Researcher: A leucine in a loop, with a glycine beside it, marks this site on our target, a coenzyme Q-binding protein COQ10 START domain-containing protein from the Terrabacteria group.

The target sequence is: MAEIHKSATIDAPIEKVFDFVDDPANFPRYVPNVERVADVIRTEKRLGDSFRVIYKVLGVTFDEKFKVTAHQRPNRLDSSFEGGMKGTFTWSFAPEGNQTQIKVDIAYTLAGGPIGKAIDAMMLERTNEKTIEHTLQNIQKTLAGGAVSTG

The starting minibinder, 66 residues long, is: QEPEEKLTRRHFRQLYRIAESLVAEPGVDSDAEARRRLRRKFRANGAPPRFFEFAMSIYRTLKLLQ

A model of the two together, with the target as the first chain:
């Protein structure tokens, strides 16, 4: 079991930050190694929404099915995922003046299989940590630039 | 005669370290240059040639995230 815990301050209102993250079609815009999102299924109450995320880490393509398990706009978005890795992905949002505190909490394990058995867990964890760090930086770059330009 | 492709954890660590060392080099500004240098590193480290493209993919991940 590996865990990632990262936080950042985003120079944008909480509803804008939440809604940007809440749309899985945006993942390729800010997650550096995501190739595409596919098979998006929406539910009326958002619980049980699902989508696939296709991404590459250290030469290996992963295909993870995400399922939304909690949706509390504008403060919380929880998902589980399963595929090459299995785990949970939690986004938490809190207002911080006119800005937003965002937190990411991820817990995961590698699934079995030839590639999963070969990947060094420590090297994968280091790479995934950097991916999430860049993810938060990219959210800030994307939303703060827009917020500044509109005044 | 190479065996069927089978990536072990020890191979993965070797390939990762080779790719990481290439990321650290200055002047690698193209895929073609990266490939030339990676071939040299494979020879120097005795890395199995069948994993060359896999190591290039590792390099691209690490370069993206530096």
């Amino acid at each position: 079991m590996a865990e990632i815990h990262k936080s950042a301050t985003i120079d944008a209102p909480i509803e804008k930050v939440f809604d940007f993250v809440d749309d899985p079609a945006n993942f390729p815009r800010y997650v550096p190694n995501v190739e595409r999102v596919a098979d998006v299924i929406r539910t009326e109450k958002r619980l049980g929404d699902s989508f696939r995320v296709i991404y590459k880490v250290l030469g290996v393509t992963f295909d993870e099915k995400f399922k939304v398990t909690a949706h509390q706009r504008p403060n919380r978005l929880d998902s589980s995922f399963e595929g090459g890795m299995k785990g949970t992905f939690t986004w938490s949002f809190a207002p911080e003046g006119n800005q937003t505190q965002i937190k990411v909490d991820i817990a995961y394990t590698l699934a079995g299989g030839p590639i999963g058995k070969a990947i060094d867990a420590m090297m994968l964890e280091r790479t995934n940590e950097k991916t999430i760090e860049h993810t938060l930086q990219n959210i800030q770059k994307t939303l703060a630039g827009g917020a500044v330009s509109t005044g | 005669q190479e065996p069927e492709e089978k990536l072990t954890r020890r191979h993965f660590r070797q390939l990762y370290r080779i790719a990481e060392s290439l990321v650290a080099e200055p002047g690698v500004d193209s895929d073609a240059e990266a490939r030339r240098r990676l071939r040299r590193k494979f020879r120097a480290n005795g890395a199995p040639p069948r994993f060359f493209e896999f190591a290039m993919s590792i390099y691209r991940t690490l370069k993206l995230l530096q």

Modeller: All structures here are computed, and each outcome reflects how a prediction model scores the variant's interface, with nothing measured. That leucine is target Leu58, and the binder faces the site with helices 1 and 3. Each design is compared with the best so far, which we call the template.

Researcher: In helix 1, binder Arg9 hydrogen-bonds to the backbone of target Lys117 and touches Ala118 and Asp120. What does R9L do?

Modeller: It is superior by the score and becomes the template. Leu9 rests against target Asp120, so the hydrogen bond seems dispensable, though the contacts don't explain the gain.

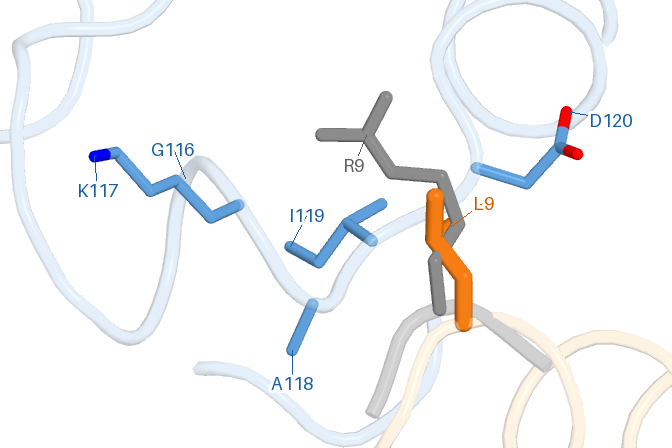
R9L near target Lys117, Ala118 and Asp120, with the old side chain gray, the new one orange and target residues blue. These views use one predicted model apiece and draw its polar contacts as dashes; the text follows the consensus of the predictions, so the two can differ.

Researcher: In helix 3, binder Thr61 sits against target Leu58 and hydrogen-bonds to its backbone. How about T61I?

Modeller: That design is far inferior, and the model cannot place it reliably. Isoleucine keeps threonine's branching but lacks its hydroxyl, so the lost hydrogen bond is the likely cause.

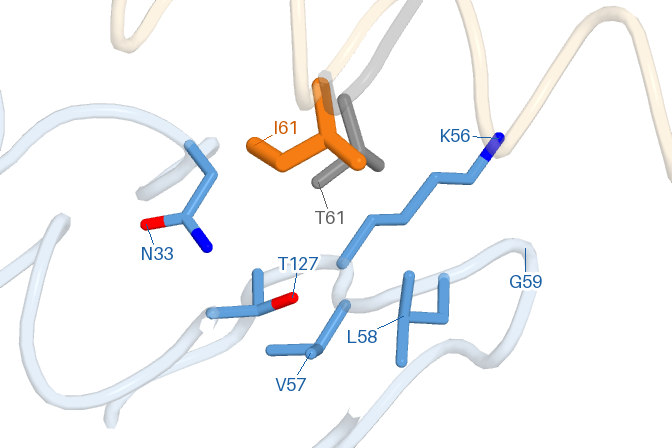
T61I beside target Val57, Leu58 and Gly59.

Researcher: Take L7R+F12H+L64R. The binder's loop residue Leu7 touches target Ala118, its Phe12 covers Leu58, Ile119, Asp120 and Met123, and its Leu64 meets Pro32 and Asn33.

Modeller: By the score, it is inferior. His12 hydrogen-bonds to the backbones of target Leu58 and Asp120 and touches Ile119, while Arg7 finds no stable partner and Arg64 only grazes the target. Reduced hydrophobic packing may be responsible, but no single edit can be blamed.

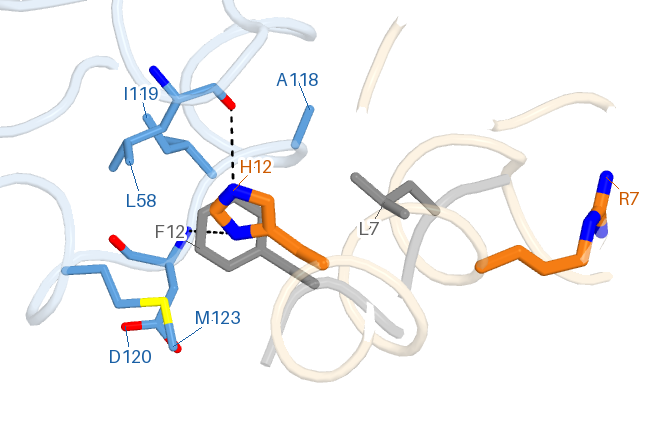
F12H and L7R near target Leu58, Ala118, Ile119 and Asp120.

Researcher: What if T61W replaces the threonine bonded to target Leu58?

Modeller: The result is far inferior, with no dependable pose. Tryptophan probably cannot reproduce that small side chain's hydrogen bond, and may also crowd the loop.

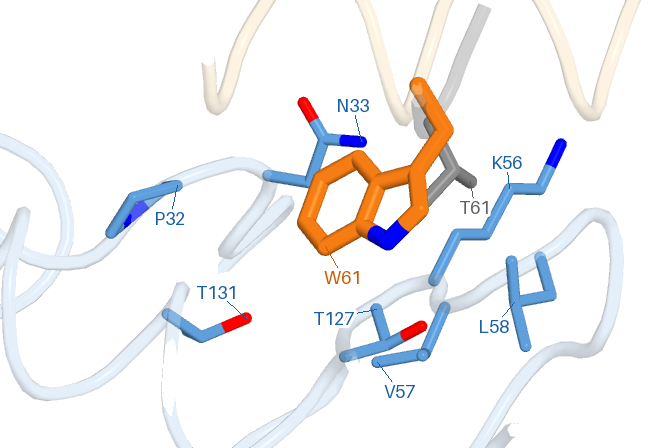
T61W among target Asn33, Leu58 and Thr127.

Researcher: Binder Tyr16, in helix 1, lies against target Leu58 and Met123. How does Y16V fare?

Modeller: It scores as far inferior, and its placement is uncertain. Valine is presumably too short to span those two hydrophobic side chains.

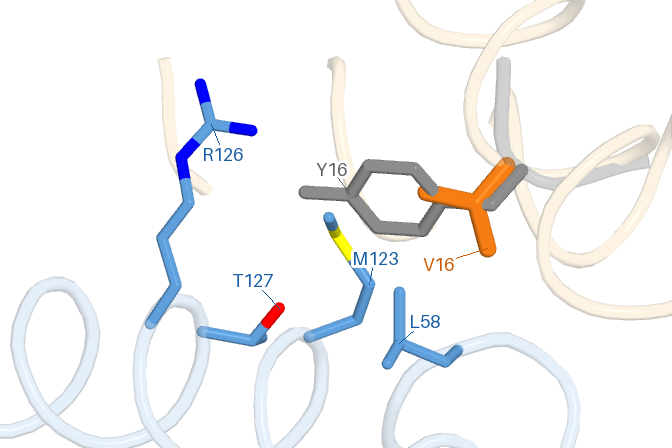
Y16V near target Leu58 and Met123.

Researcher: And F54T, where the helix 3 phenylalanine covers target Gly59 and Val60?

Modeller: Inferior to the template. Thr54 only brushes Gly59, and binder Leu7, Phe12 and Leu62 lose their respective contacts with target Ala118, Asp120 and Leu58. Glycine leaves its backbone accessible to a flat ring, which may help seat the whole binder.

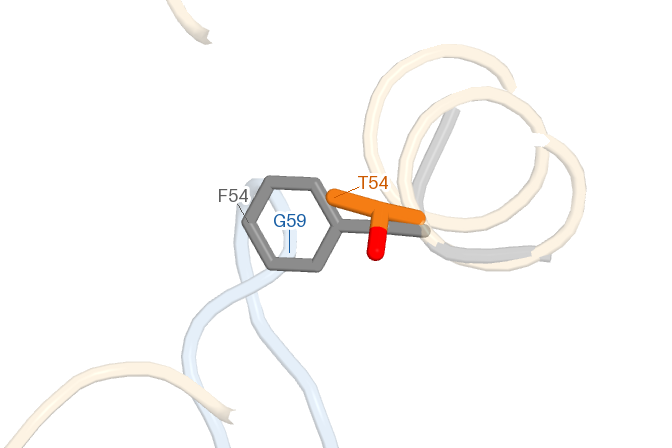
F54T at target Gly59, with the old binder laid onto the new pose.

Researcher: Y16F removes the hydroxyl from the ring touching target Leu58 and Met123. What follows?

Modeller: An inferior design by the score. Phe16 keeps both contacts, and binder Leu9 gains one with target Ile119. The hydroxyl appears to matter, but the contacts don't show why.

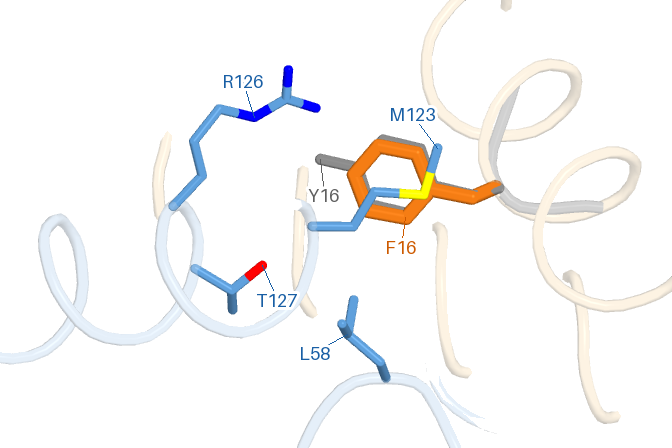
Y16F near target Leu58, Met123 and Arg126.

Researcher: F12V+Y16R+F54L changes both helix 1 rings on target Leu58 and Met123, plus the ring on Gly59 and Val60. Where does it land?

Modeller: It is far inferior. No trustworthy pose emerges, plausibly because so much aromatic surface goes at once, though the edits' effects can't be separated.

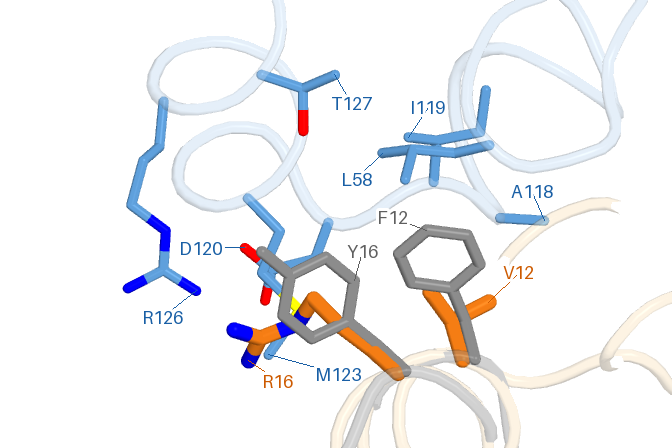
F12V and Y16R near target Leu58, Ile119 and Met123, with the variant laid onto the earlier design's pose.

Researcher: What about T61V, at the threonine that contacts target Leu58 and its backbone?

Modeller: Far inferior by the score, and without a reliable placement. Valine is nearly threonine's shape, with a methyl for the hydroxyl. Together with isoleucine and tryptophan, it points to the hydrogen bond as what this position needs.

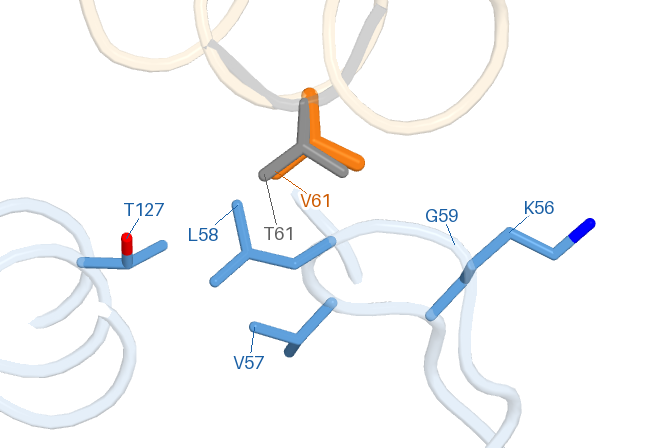
T61V beside target Leu58, with the variant laid onto the earlier design's pose.

Researcher: Consider Y16Q+L64R+Q66R. The binder's Tyr16 meets target Leu58 and Met123, its Leu64 meets Pro32 and Asn33, and its terminal Gln66 grazes His134.

Modeller: This one is far inferior, and its contacts are too uncertain to read. Losing Tyr16 could be enough, judging by the single edits there, but the arginines may contribute.

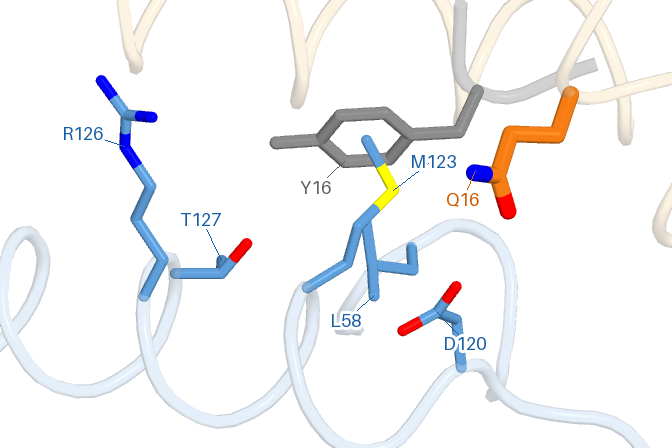
Y16Q near target Leu58 and Met123.

Researcher: Binder Ser57, in helix 3, lightly touches target Lys56 and Gly59. What comes of S57G?

Modeller: It is far superior by the score and becomes the template, carrying R9L along. Gly57 only skims target Leu58 and Gly59, so new contacts don't account for it. Glycine usually costs helix stability, but here removing the side chain may let the helix settle against the loop.

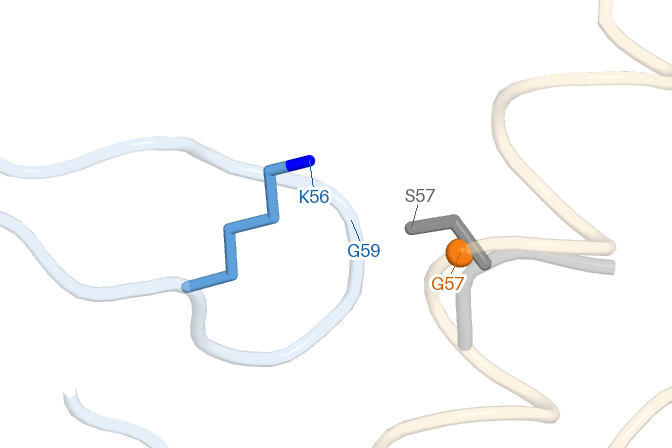
S57G opposite target Lys56 and Gly59.

Researcher: E2N+P3I+E4P alters the binder's opening loop, where Glu2 and Pro3 have no lasting contact and Glu4 touches target Ile115. How does it compare?

Modeller: It is superior, and all three edits join the template. Ile3 nestles against target Val60, Ile115 and Ile119, while Asn2 and Pro4 have no steady partners. Covering that hydrophobic patch is a plausible reason, although no design isolates it.

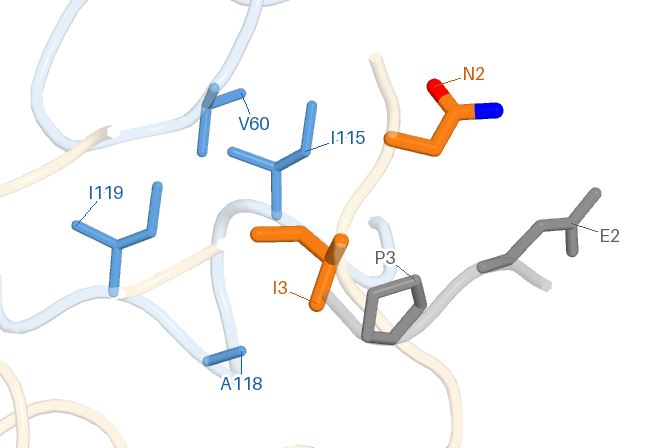
P3I and E2N near target Val60, Ile115 and Ile119, with the old binder laid onto the new pose.

Researcher: And I3L+R13F+I58L? Binder Ile3 covers that patch, binder Arg13 touches target Met123 and forms a salt bridge with Asp120, and binder Ile58 meets target Leu58.

Modeller: The score puts it far inferior, with no convincing pose. Phenylalanine cannot form the salt bridge, which is one possible cause, but the leucines' different branching could matter too.

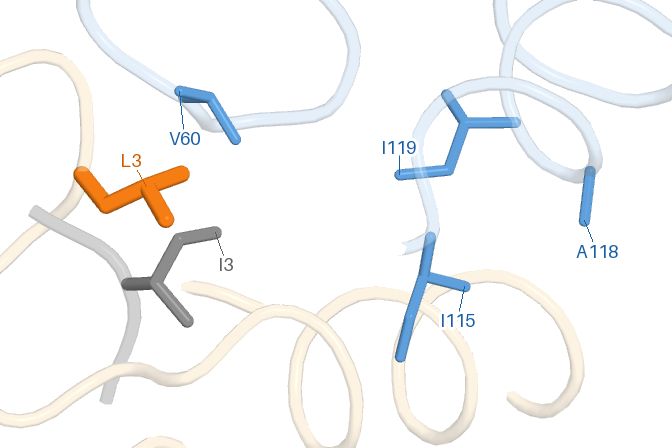
I3L near target Val60, Ile115 and Ile119.

Researcher: What does F54A do to the position over target Gly59 and Val60?

Modeller: It gives an inferior design. Ala54 scarcely reaches Gly59, although binder Leu9 picks up target Ala118. As with threonine, a small side chain seems to leave the loop uncovered.

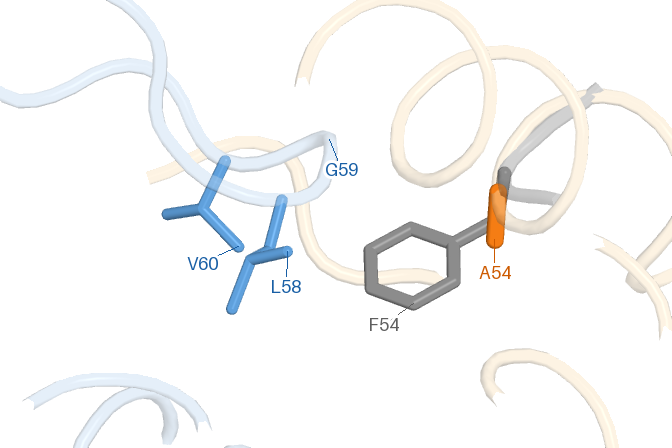
F54A beside target Gly59 and Val60.

Researcher: In L7F+Y16F+F54Q, the outgoing leucine grazes target Ala118, the tyrosine spans Leu58 and Met123, and the phenylalanine covers Gly59 and Val60. The outcome?

Modeller: Inferior by the score. Phe7 rests on target Ala118, Phe16 keeps the tyrosine's partners, and Gln54 hydrogen-bonds to the backbone of target Gly59 but misses Val60. Binder Leu9 adds target Lys117 and Ala118. These gains apparently don't repay the loss of Tyr16 and Phe54.

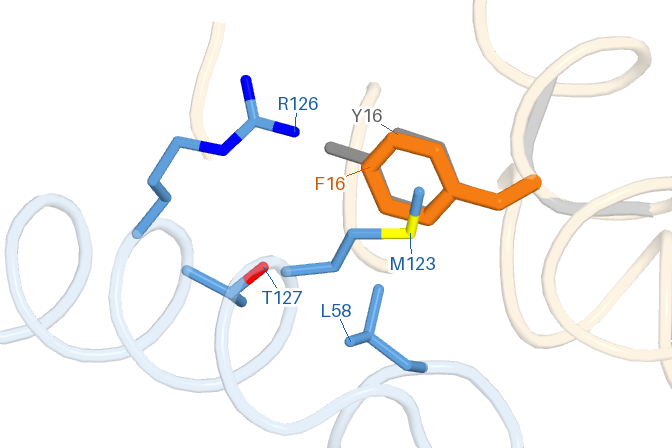
Y16F facing target Leu58, Met123 and Thr127.

Researcher: F54L+I58V+L64G runs along helix 3, at residues touching target Gly59 and Val60, then Leu58, then Pro32 and Asn33. How does it do?

Modeller: It comes out inferior. Leu54 keeps only target Gly59, Val58 still meets target Leu58, and Gly64 merely brushes target His134. Binder Leu9 gains target Ala118, but thinner packing along helix 3 probably outweighs that.

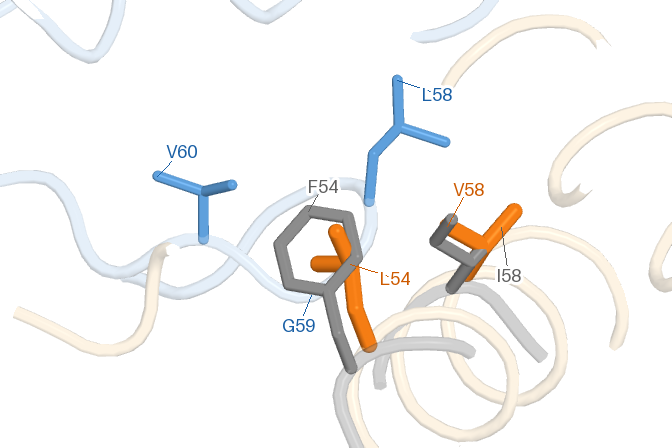
F54L and I58V against target Leu58, Gly59 and Val60.

Researcher: What about Y16I, at the tyrosine between target Leu58 and Met123?

Modeller: The design is inferior. Ile16 reaches only Met123. Binder Asn2 gains a hydrogen bond to the backbone of target Gly59, but binder Leu9 loses target Ile119 and binder Phe12 loses Met123. Isoleucine seems unable to bridge the site as tyrosine does.

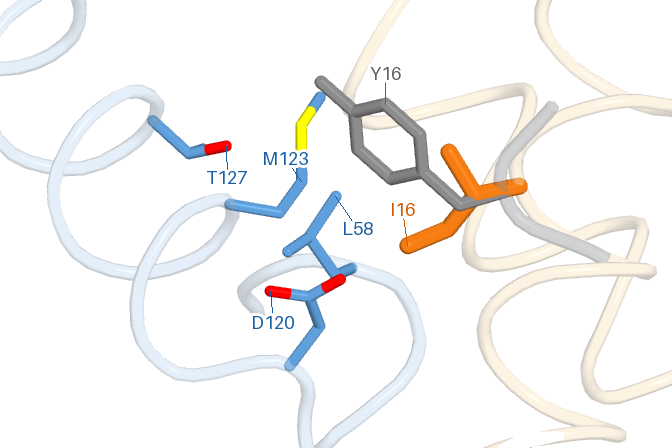
Y16I near target Leu58, Asp120 and Met123.

Researcher: Y16F+F54A+I58V changes the binder's tyrosine on target Leu58 and Met123, its ring on Gly59 and Val60, and its isoleucine on Leu58. What happens?

Modeller: By the score it is far inferior. Phe16 and Val58 hold their contacts, but Ala54 has no stable one. Binder Gly57 gains a backbone hydrogen bond with target Gly59, and binder Leu9 reaches target Ala118. Y16F and F54A are each inferior alone, so their costs may add up.

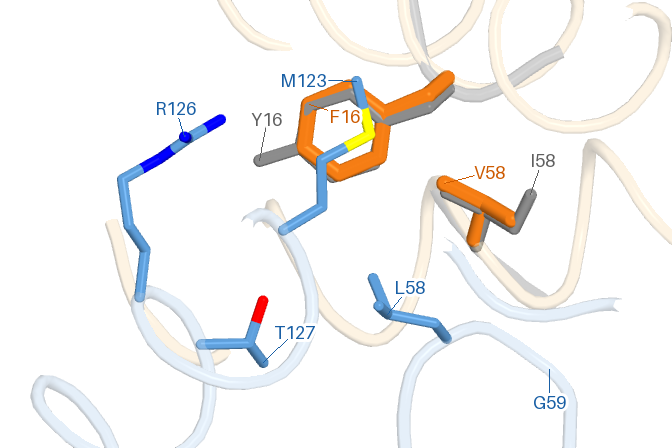
Y16F and I58V near target Leu58, Gly59 and Met123.

Researcher: Binder Phe12 now touches target Leu58, Ala118, Ile119, Asp120 and Met123. And F12R?

Modeller: Far inferior to the template. Arg12 hydrogen-bonds to the backbones of target Lys117 and Ile119 and pairs with Asp120, but leaves Leu58 and Met123. Binder Arg13 loses its own salt bridge, and binder Leu9 loses target Ile119 and Asp120. Despite added contacts at binder Ile3 and Thr61, polar bonds seem a poor trade for the ring's packing.

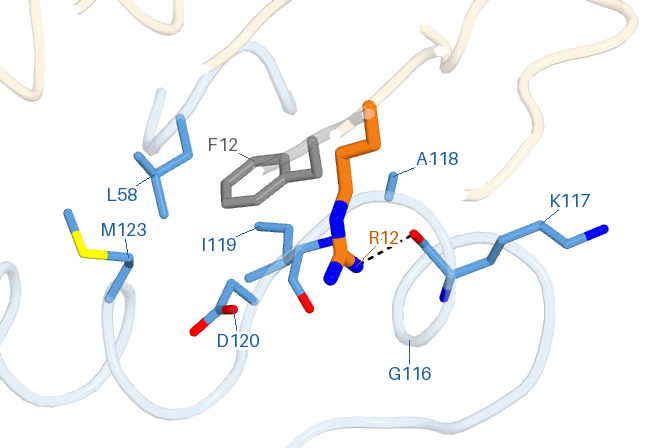
F12R among target Leu58, Lys117, Ile119, Asp120 and Met123.

Researcher: Which design is best overall?

Modeller: The one carrying E2N+P3I+E4P+R9L+S57G, which is far superior to the start by the score and has a confidently predicted interface.

Its sequence is: QNIPEKLTLRHFRQLYRIAESLVAEPGVDSDAEARRRLRRKFRANGAPPRFFEFAMGIYRTLKLLQ

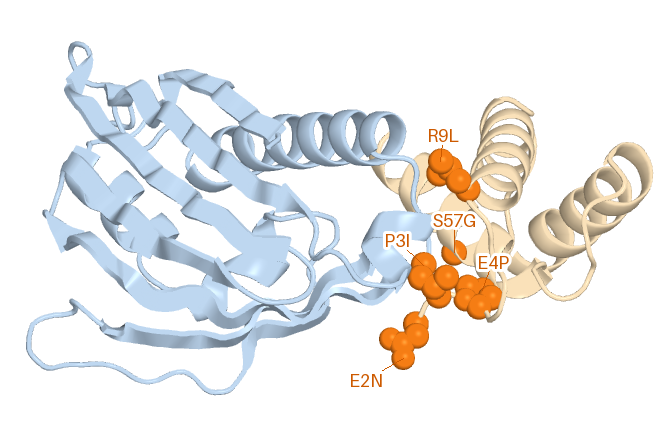
The whole final complex, with the target pale blue, the binder pale orange and side chains that differ from the start as orange spheres.

Researcher: So what does this target want from a binder?

Modeller: The predictions favor surrounding target Leu58. Binder Phe12 and Tyr16 link it to target Met123, binder Thr61 offers a hydroxyl to its backbone, and binder Phe54 covers neighboring Gly59 and Val60. They also favor glycine at binder position 57 and leucine at 9.

Support is less direct for binder Ile3 on the hydrophobic patch, Arg13 opposite target Asp120, and binder Ile58 and Leu64, since these change only in combinations. For predicted binding, avoid removing the hydroxyl at binder position 61 or 16, shrinking the aromatic residues, or trading their packing for polar contacts, even when new hydrogen bonds appear.